A nanobody against a helical site on a Ramlibacter chemotaxis protein

A binder at this site had to cover a largely helical surface on which leucine, valine, isoleucine and alanine lay among glutamines and charged residues. The chemical problem was to bury the greasy side chains without leaving their polar neighbors cut off from both water and a partner. The target was a chemotaxis protein from Ramlibacter sp. Leaf400, possibly just one domain of it, and the binder was a nanobody. All structures and effects on binding described here came from computer prediction, and none was measured.

Target sequence: MPLTCPECGGTLSELPVARPPRYRCHTGHAFTATDLVSAQARRNDAALQSSLRVLQVREQLLRRVAAVSRNIGEEAQAQAGLRQAAKVREQARRLAGLLEQETGGA

Starting nanobody: QVQLVESGGGLVQAGASLRLSCAASGSIDSIFVLGMGWYRQAPGKQRELVAAIFALLPGPNYADSVKGRFTISRDRAKNMVYLQMNSLKPEDTAVYYCNFRYLRGDNAEDSWGQGTQVTVSS

Predicted complex (target, then binder):
Amino acid sequence: MPLTCPECGGTLSELPVARPPRYRCHTGHAFTATDLVSAQARRNDAALQSSLRVLQVREQLLRRVAAVSRNIGEEAQAQAGLRQAAKVREQARRLAGLLEQETGGA
Amino acid sequence: QVQLVESGGGLVQAGASLRLSCAASGSIDSIFVLGMGWYRQAPGKQRELVAAIFALLPGPNYADSVKGRFTISRDRAKNMVYLQMNSLKPEDTAVYYCNFRYLRGDNAEDSWGQGTQVTVSS
């Protein structure tokens, strides 16, 4: 499976004589294996943080839609919106737990 | 504003079918649709719900008088809403209106079409 450069996204090639092994992309960025593990951990953490933000925004939107639905007399939609918001909140709580494990176990 | 244009109405005999179409246009990029559907109004009567799709509810909602005969559907890509009306009866005679209910920012708004006449003769 090809490794990708954390600086530019290009494919990394392993340098044949380096010890410990080193990797280089076509634009000249060079890394050790340890550098790549650290970069991948940071990318994983950033992806989880982005996902958490998406869920938090979705919960806020669902609660706003529920409030507007109630104000215009659509009580069934209001209740459905609140139930869906609670589900998204629980999903965010689980994802936040993963982020704590990731930072704690780095 | 969202603009709605209905089409497909007409004069038909009892037992016939018609398909109404509603095209939405205008400022539709920044809205959240809460509901869309068809209402009808016969002379001297109140406007009544025929069929609707609500954003947060499962399945379409139909008036009892049309259940099993009418089918509402949507094409999200074309911003179209349809009403397939089968086994039409004289009591289905009315002006049919398309309605979108939506959020723009913090405000809930309705848009209505001008209506399309459906007349069912015996």

Residues were numbered sequentially along each chain, with no antibody numbering scheme. In the starting model, the nanobody's CDR1 and CDR2 loops lay against target V65, A76 and Q77, while CDR3 reached target R64, V68 and E74. Each trial was made on the running best and compared with it. Mutations always refer to the nanobody.

Trial 1 made the mutation L56N in CDR2, where the leucine had rested against target V65 and Q77 and its backbone had hydrogen-bonded to Q77. The calculation disfavored it, and the variant could not be placed reliably on the target. Asparagine is close to leucine in size but polar, so it was probably a poor cover for the valine.

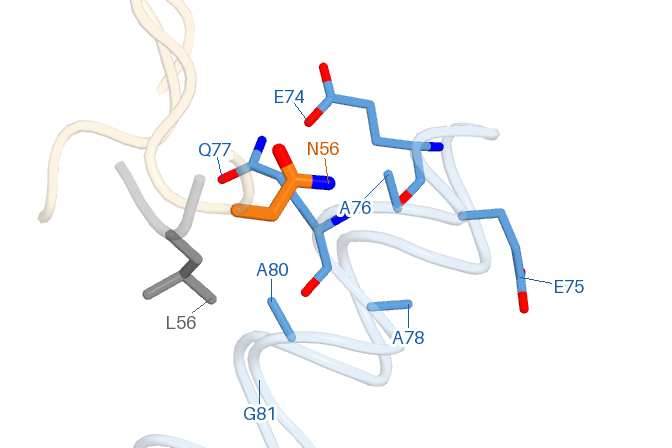
L56N laid onto the earlier pose near target A76, Q77 and A80, with the old side chain in gray, the new one in orange and target residues in blue. Here and below, any dashes link polar atoms that lie close in one sampled model; some don't hold up in repeat predictions, and the text doesn't count them.

Trial 2 changed the next residue with L57Q. This leucine had lain against target A76 and Q77. The mutation was predicted to weaken binding, and no dependable pose emerged. An alanine methyl group offers an amide nothing to bond with, which may be why glutamine could not stand in for leucine.

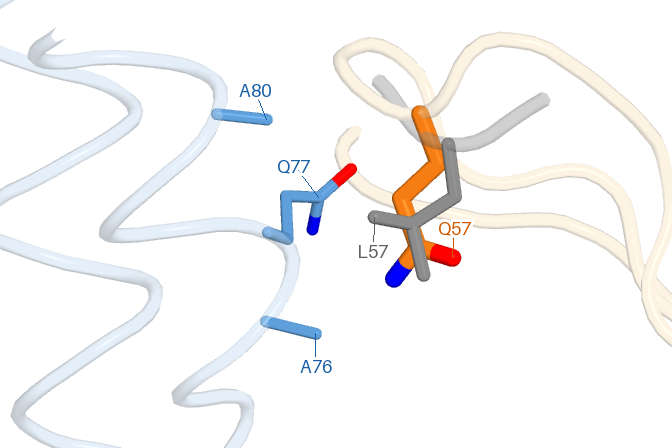
L57Q beside target A76, Q77 and A80.

Trial 3 combined F32V, L57F, R101P and L103G across all three loops. F32 had touched target V65, L57 had touched A76 and Q77, R101 had formed a salt bridge with E74, and L103 had covered V68. Predicted binding was reduced, and the position of the nanobody became uncertain. The set shrank nonpolar side chains, enlarged another and removed a charge, so no single mutation could be blamed.

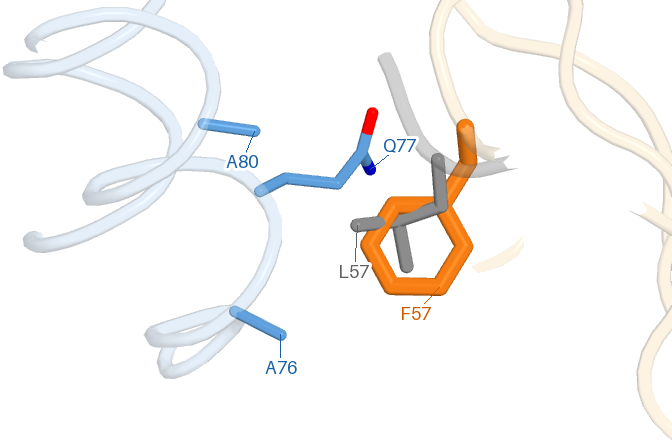
L57F laid onto the earlier pose, with target A76, Q77 and A80.

Trial 4 introduced L34R in CDR1, at a residue whose backbone had hydrogen-bonded to target Q77. It was computed to be unfavorable and gave no trustworthy pose. Arginine keeps the same backbone groups, so the likely trouble was fitting a long, charged side chain near target V65 and I72, even with acidic E74 in the vicinity.

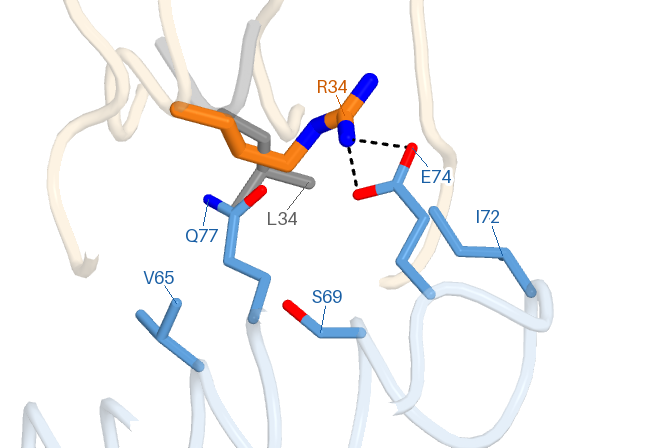
L34R among target V65, S69, I72, E74 and Q77.

Trial 5 added a hydroxyl to a CDR2 ring with F54Y. The phenylalanine had leaned on target Q77. The calculation favored the mutation, and this variant became the running best. The tyrosine lay against target E74 instead, and nanobody L56 gained a contact with target L62. A ring with a polar tip plausibly suited the edge of a glutamate better, although no hydrogen bond from the hydroxyl was identified.

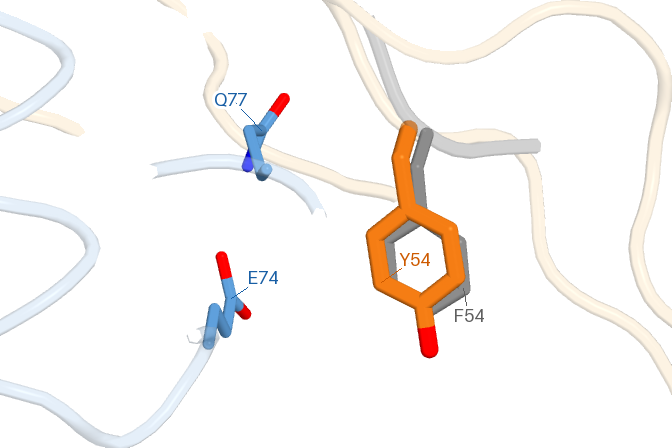
F54Y next to target E74 and Q77.

Trial 6 tested L103F in CDR3, where the leucine had covered target V68. The mutation was predicted to be harmful, and the model no longer settled on a pose. Both side chains are hydrophobic, which suggested a problem of shape: a broad, rigid ring may not have fitted where a branched chain did.

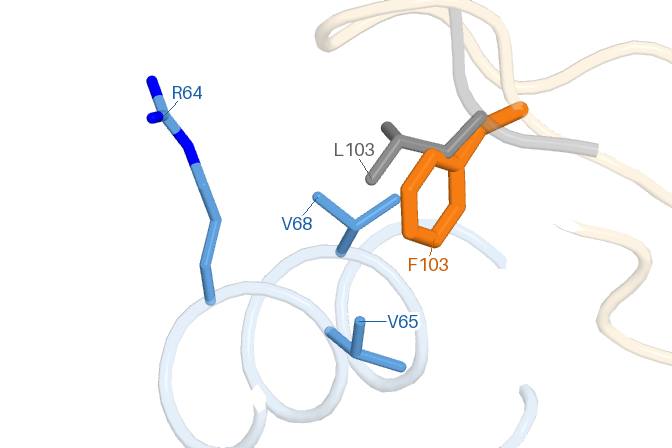
L103F with target R64, V65 and V68.

Trial 7 made L56D. In the running best this leucine had touched target L62, V65 and Q77, with backbone hydrogen bonds to Q77 and Q84. Predicted binding was greatly reduced, with no reliable placement of the variant. Aspartate would have given up the nonpolar contact, as asparagine did, and probably added the cost of stripping water from a charge.

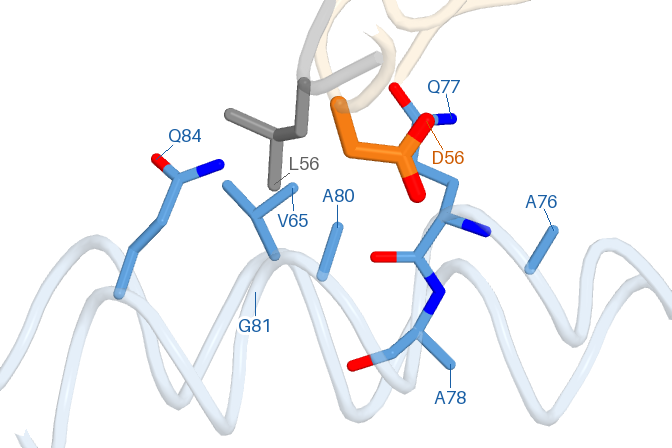
L56D laid onto the earlier pose, near target V65, Q77, A80 and Q84.

Trial 8 made R104V at a CDR3 residue that had no consistent contact with the target. The mutation was predicted to strengthen binding greatly and was carried forward alongside F54Y. The valine made no consistent contact either, but its neighbor L103 now also touched target R64. The contacts hardly explained so large an effect. Removing a positive charge from a loop that faced R64 may have helped, or the loop may have adopted a better shape.

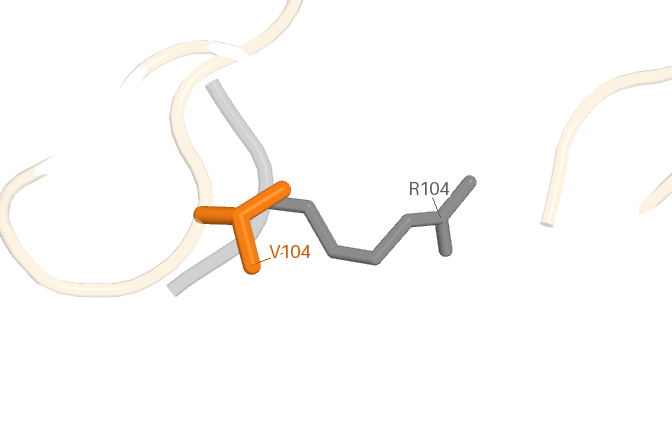
R104V, with no target residue near enough to be drawn.

Trial 9 combined Y54T and A55T in CDR2 with D106V and N107L in CDR3. Y54 had rested on target E74, the A55 backbone had hydrogen-bonded to Q77, D106 had formed a salt bridge with R64, and N107 had grazed V68. The calculation strongly disfavored the set and found no convincing pose. Losing the ring or crowding the backbone near Q77 could have been responsible, but these effects could not be separated from the CDR3 changes.

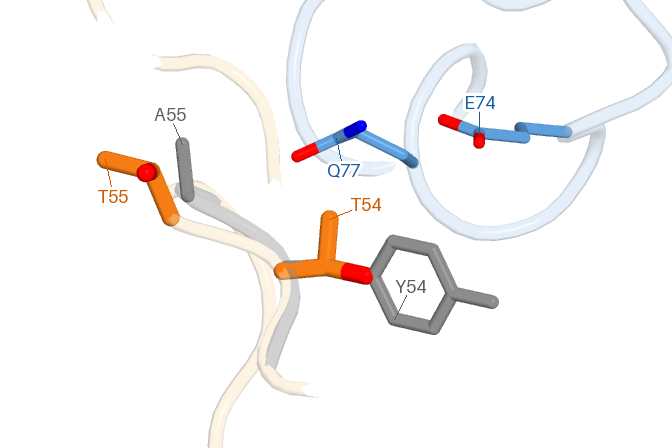
Y54T and A55T laid onto the earlier pose, with target E74 and Q77.

Trial 10 reversed a charge with D106K, replacing the aspartate that had paired with target R64. Predicted binding was essentially unchanged, and the running best was retained. The lysine only brushed target R64 and V68. The salt bridge apparently contributed little, perhaps because it was exposed to water and a flexible lysine could turn away from the arginine.

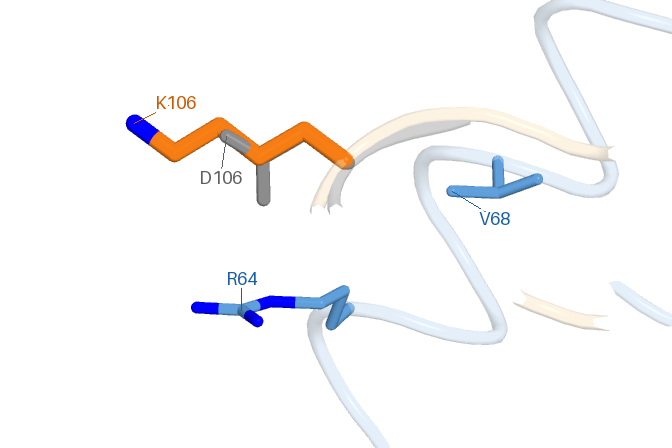
D106K near target R64 and V68.

Trial 11 brought together V33I and M36V in CDR1, G59S in CDR2 and N107G in CDR3. Only N107 had been in any regular contact with the target, lightly at V68. The combination was computed to be favorable and became the running best. G107 still grazed V68, and the other new residues stayed out of steady contact. The backbone of nanobody G105 gained a hydrogen bond to target R64, while L103 and D106 lost their interactions with that arginine. An adjustment of loop shape was a plausible cause, but this trial could not credit any one mutation.

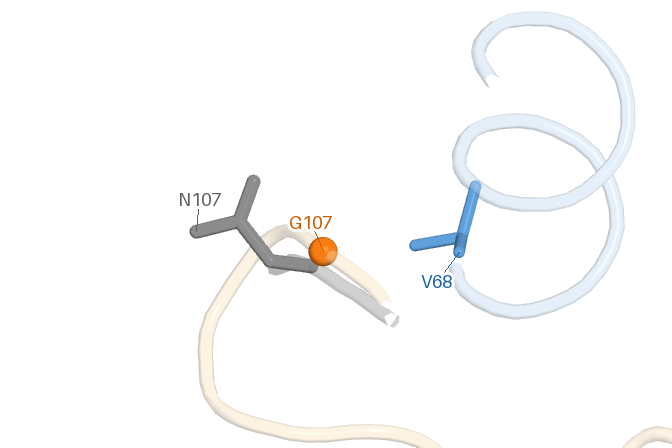
N107G beside target V68.

Trial 12 repeated L56N on the new running best, in which the leucine had lain against target L62, V65, Q77, A80 and Q84 and kept its backbone bonds to both glutamines. This time the mutation was predicted to weaken binding severely, again without a dependable pose. The leucine had become more extensively enclosed than in the starting design, which may explain the greater cost of making it polar.

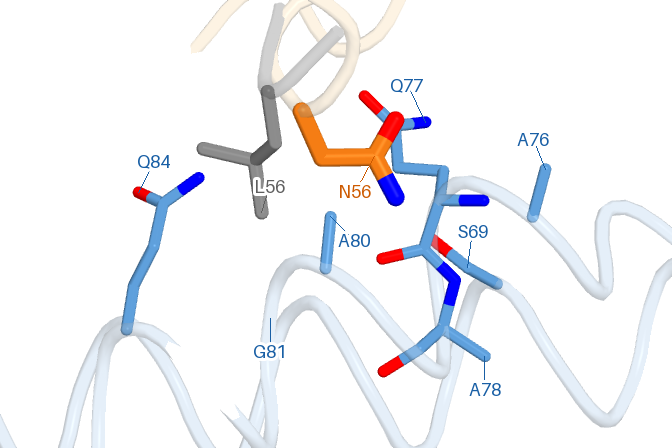
L56N laid onto the earlier pose, among target Q77, A80, G81 and Q84.

Trial 13 restored asparagine with G107N, where the glycine had made slight contact with target V68. The mutation was predicted to be harmless but brought no gain, so glycine stayed. The asparagine grazed V68 as well, and the bond from nanobody G105 to target R64 disappeared. Neither that bond nor the glycine seemed necessary, which pointed to V33I, M36V or G59S, alone or together, as the source of the gain in trial 11.

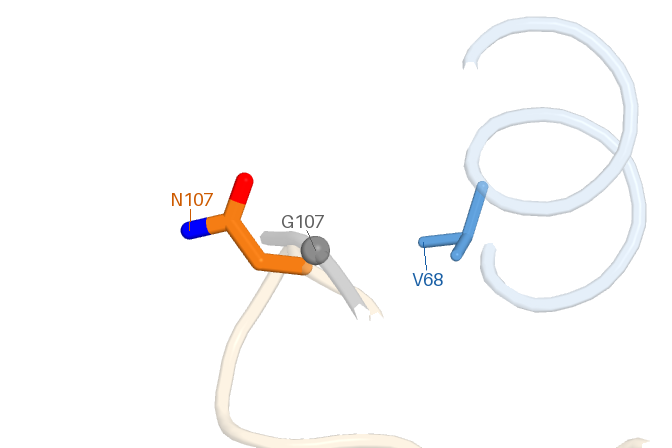
G107N beside target V68.

Trial 14 placed proline in CDR2 with L57P, replacing the leucine that had covered target A76 and Q77. It was computed to be highly unfavorable. The proline touched target A80 instead, nanobody Y54 moved from E74 to Q77, and the backbones of L34 and A55 lost their hydrogen bonds to Q77. Like glutamine, proline could not reproduce the leucine's nonpolar surface, and its constrained backbone probably also pulled the loop out of register.

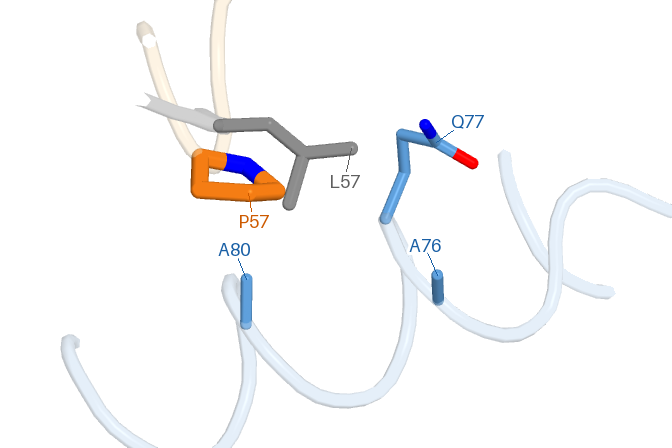
L57P with target A76, Q77 and A80.

Trial 15 made V104W, at a valine that by then had come into faint contact with target R64. The calculation was about indifferent to it, and valine was kept. Tryptophan touched R64 just as lightly, and nanobody L103 regained its contact with that residue. Since small and large uncharged side chains did equally well, the gain in trial 8 probably came from losing arginine more than from any special fit of valine.

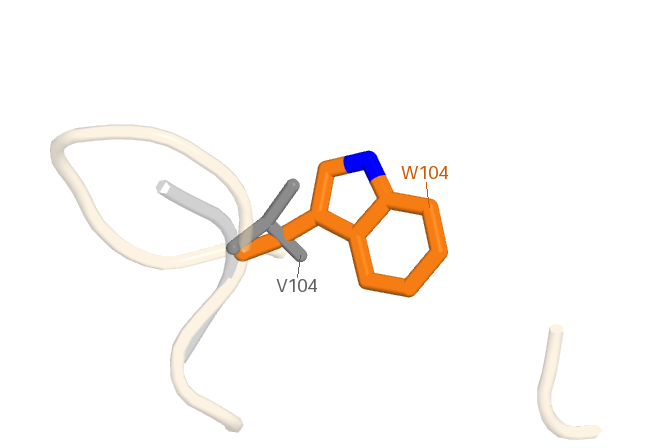
V104W, with no target residue within drawing range.

Trial 16 made R101S in CDR3. The arginine had lain along target I72 and formed a salt bridge with E74. Predicted binding was sharply reduced, and the variant had no reliable pose. Serine was presumably too short to cover the isoleucine and had no charge to offer the glutamate, though the two losses could not be weighed separately.

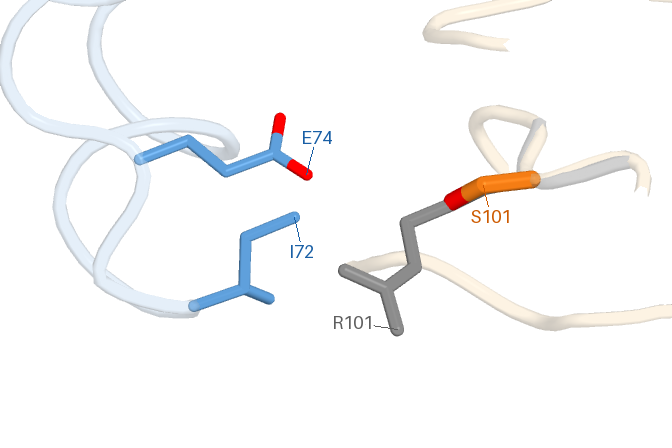
R101S laid onto the earlier pose, with target I72 and E74.

The best design overall was the one from trial 11, carrying V33I, M36V, F54Y, G59S, R104V and N107G. The calculation favored it by a wide margin over the starting design, although confidence in its modelled interface was only moderate.

Final nanobody: QVQLVESGGGLVQAGASLRLSCAASGSIDSIFILGVGWYRQAPGKQRELVAAIYALLPSPNYADSVKGRFTISRDRAKNMVYLQMNSLKPEDTAVYYCNFRYLVGDGAEDSWGQGTQVTVSS

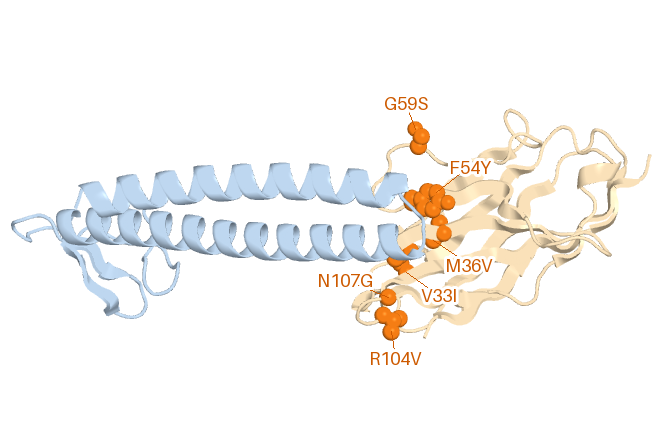
The whole final complex, with the target in pale blue, the nanobody in pale orange and the side chains that differ from the start as orange spheres.

Taken together, the predictions favored a binder that covered the target's helical surface with leucines and met Q77 with backbone hydrogen bonds from positions 34, 55 and 56. Nanobody L56 sat at the center, against target L62, V65 and A80, with L57 on A76, L34 on V65 and L103 on V68. F32 covered target L61 and V65, but was never changed alone. Around target E74, the predictions favored tyrosine at 54 and arginine at 101, which also covered I72. The side facing target R64 was more permissive: position 104 did better with an uncharged residue than with arginine, 106 accepted either charge, and 107 accepted glycine or asparagine. The changes to avoid, by these predictions, were polar or charged residues at 56, glutamine or proline at 57, arginine at 34, phenylalanine at 103 and a short, neutral replacement for R101.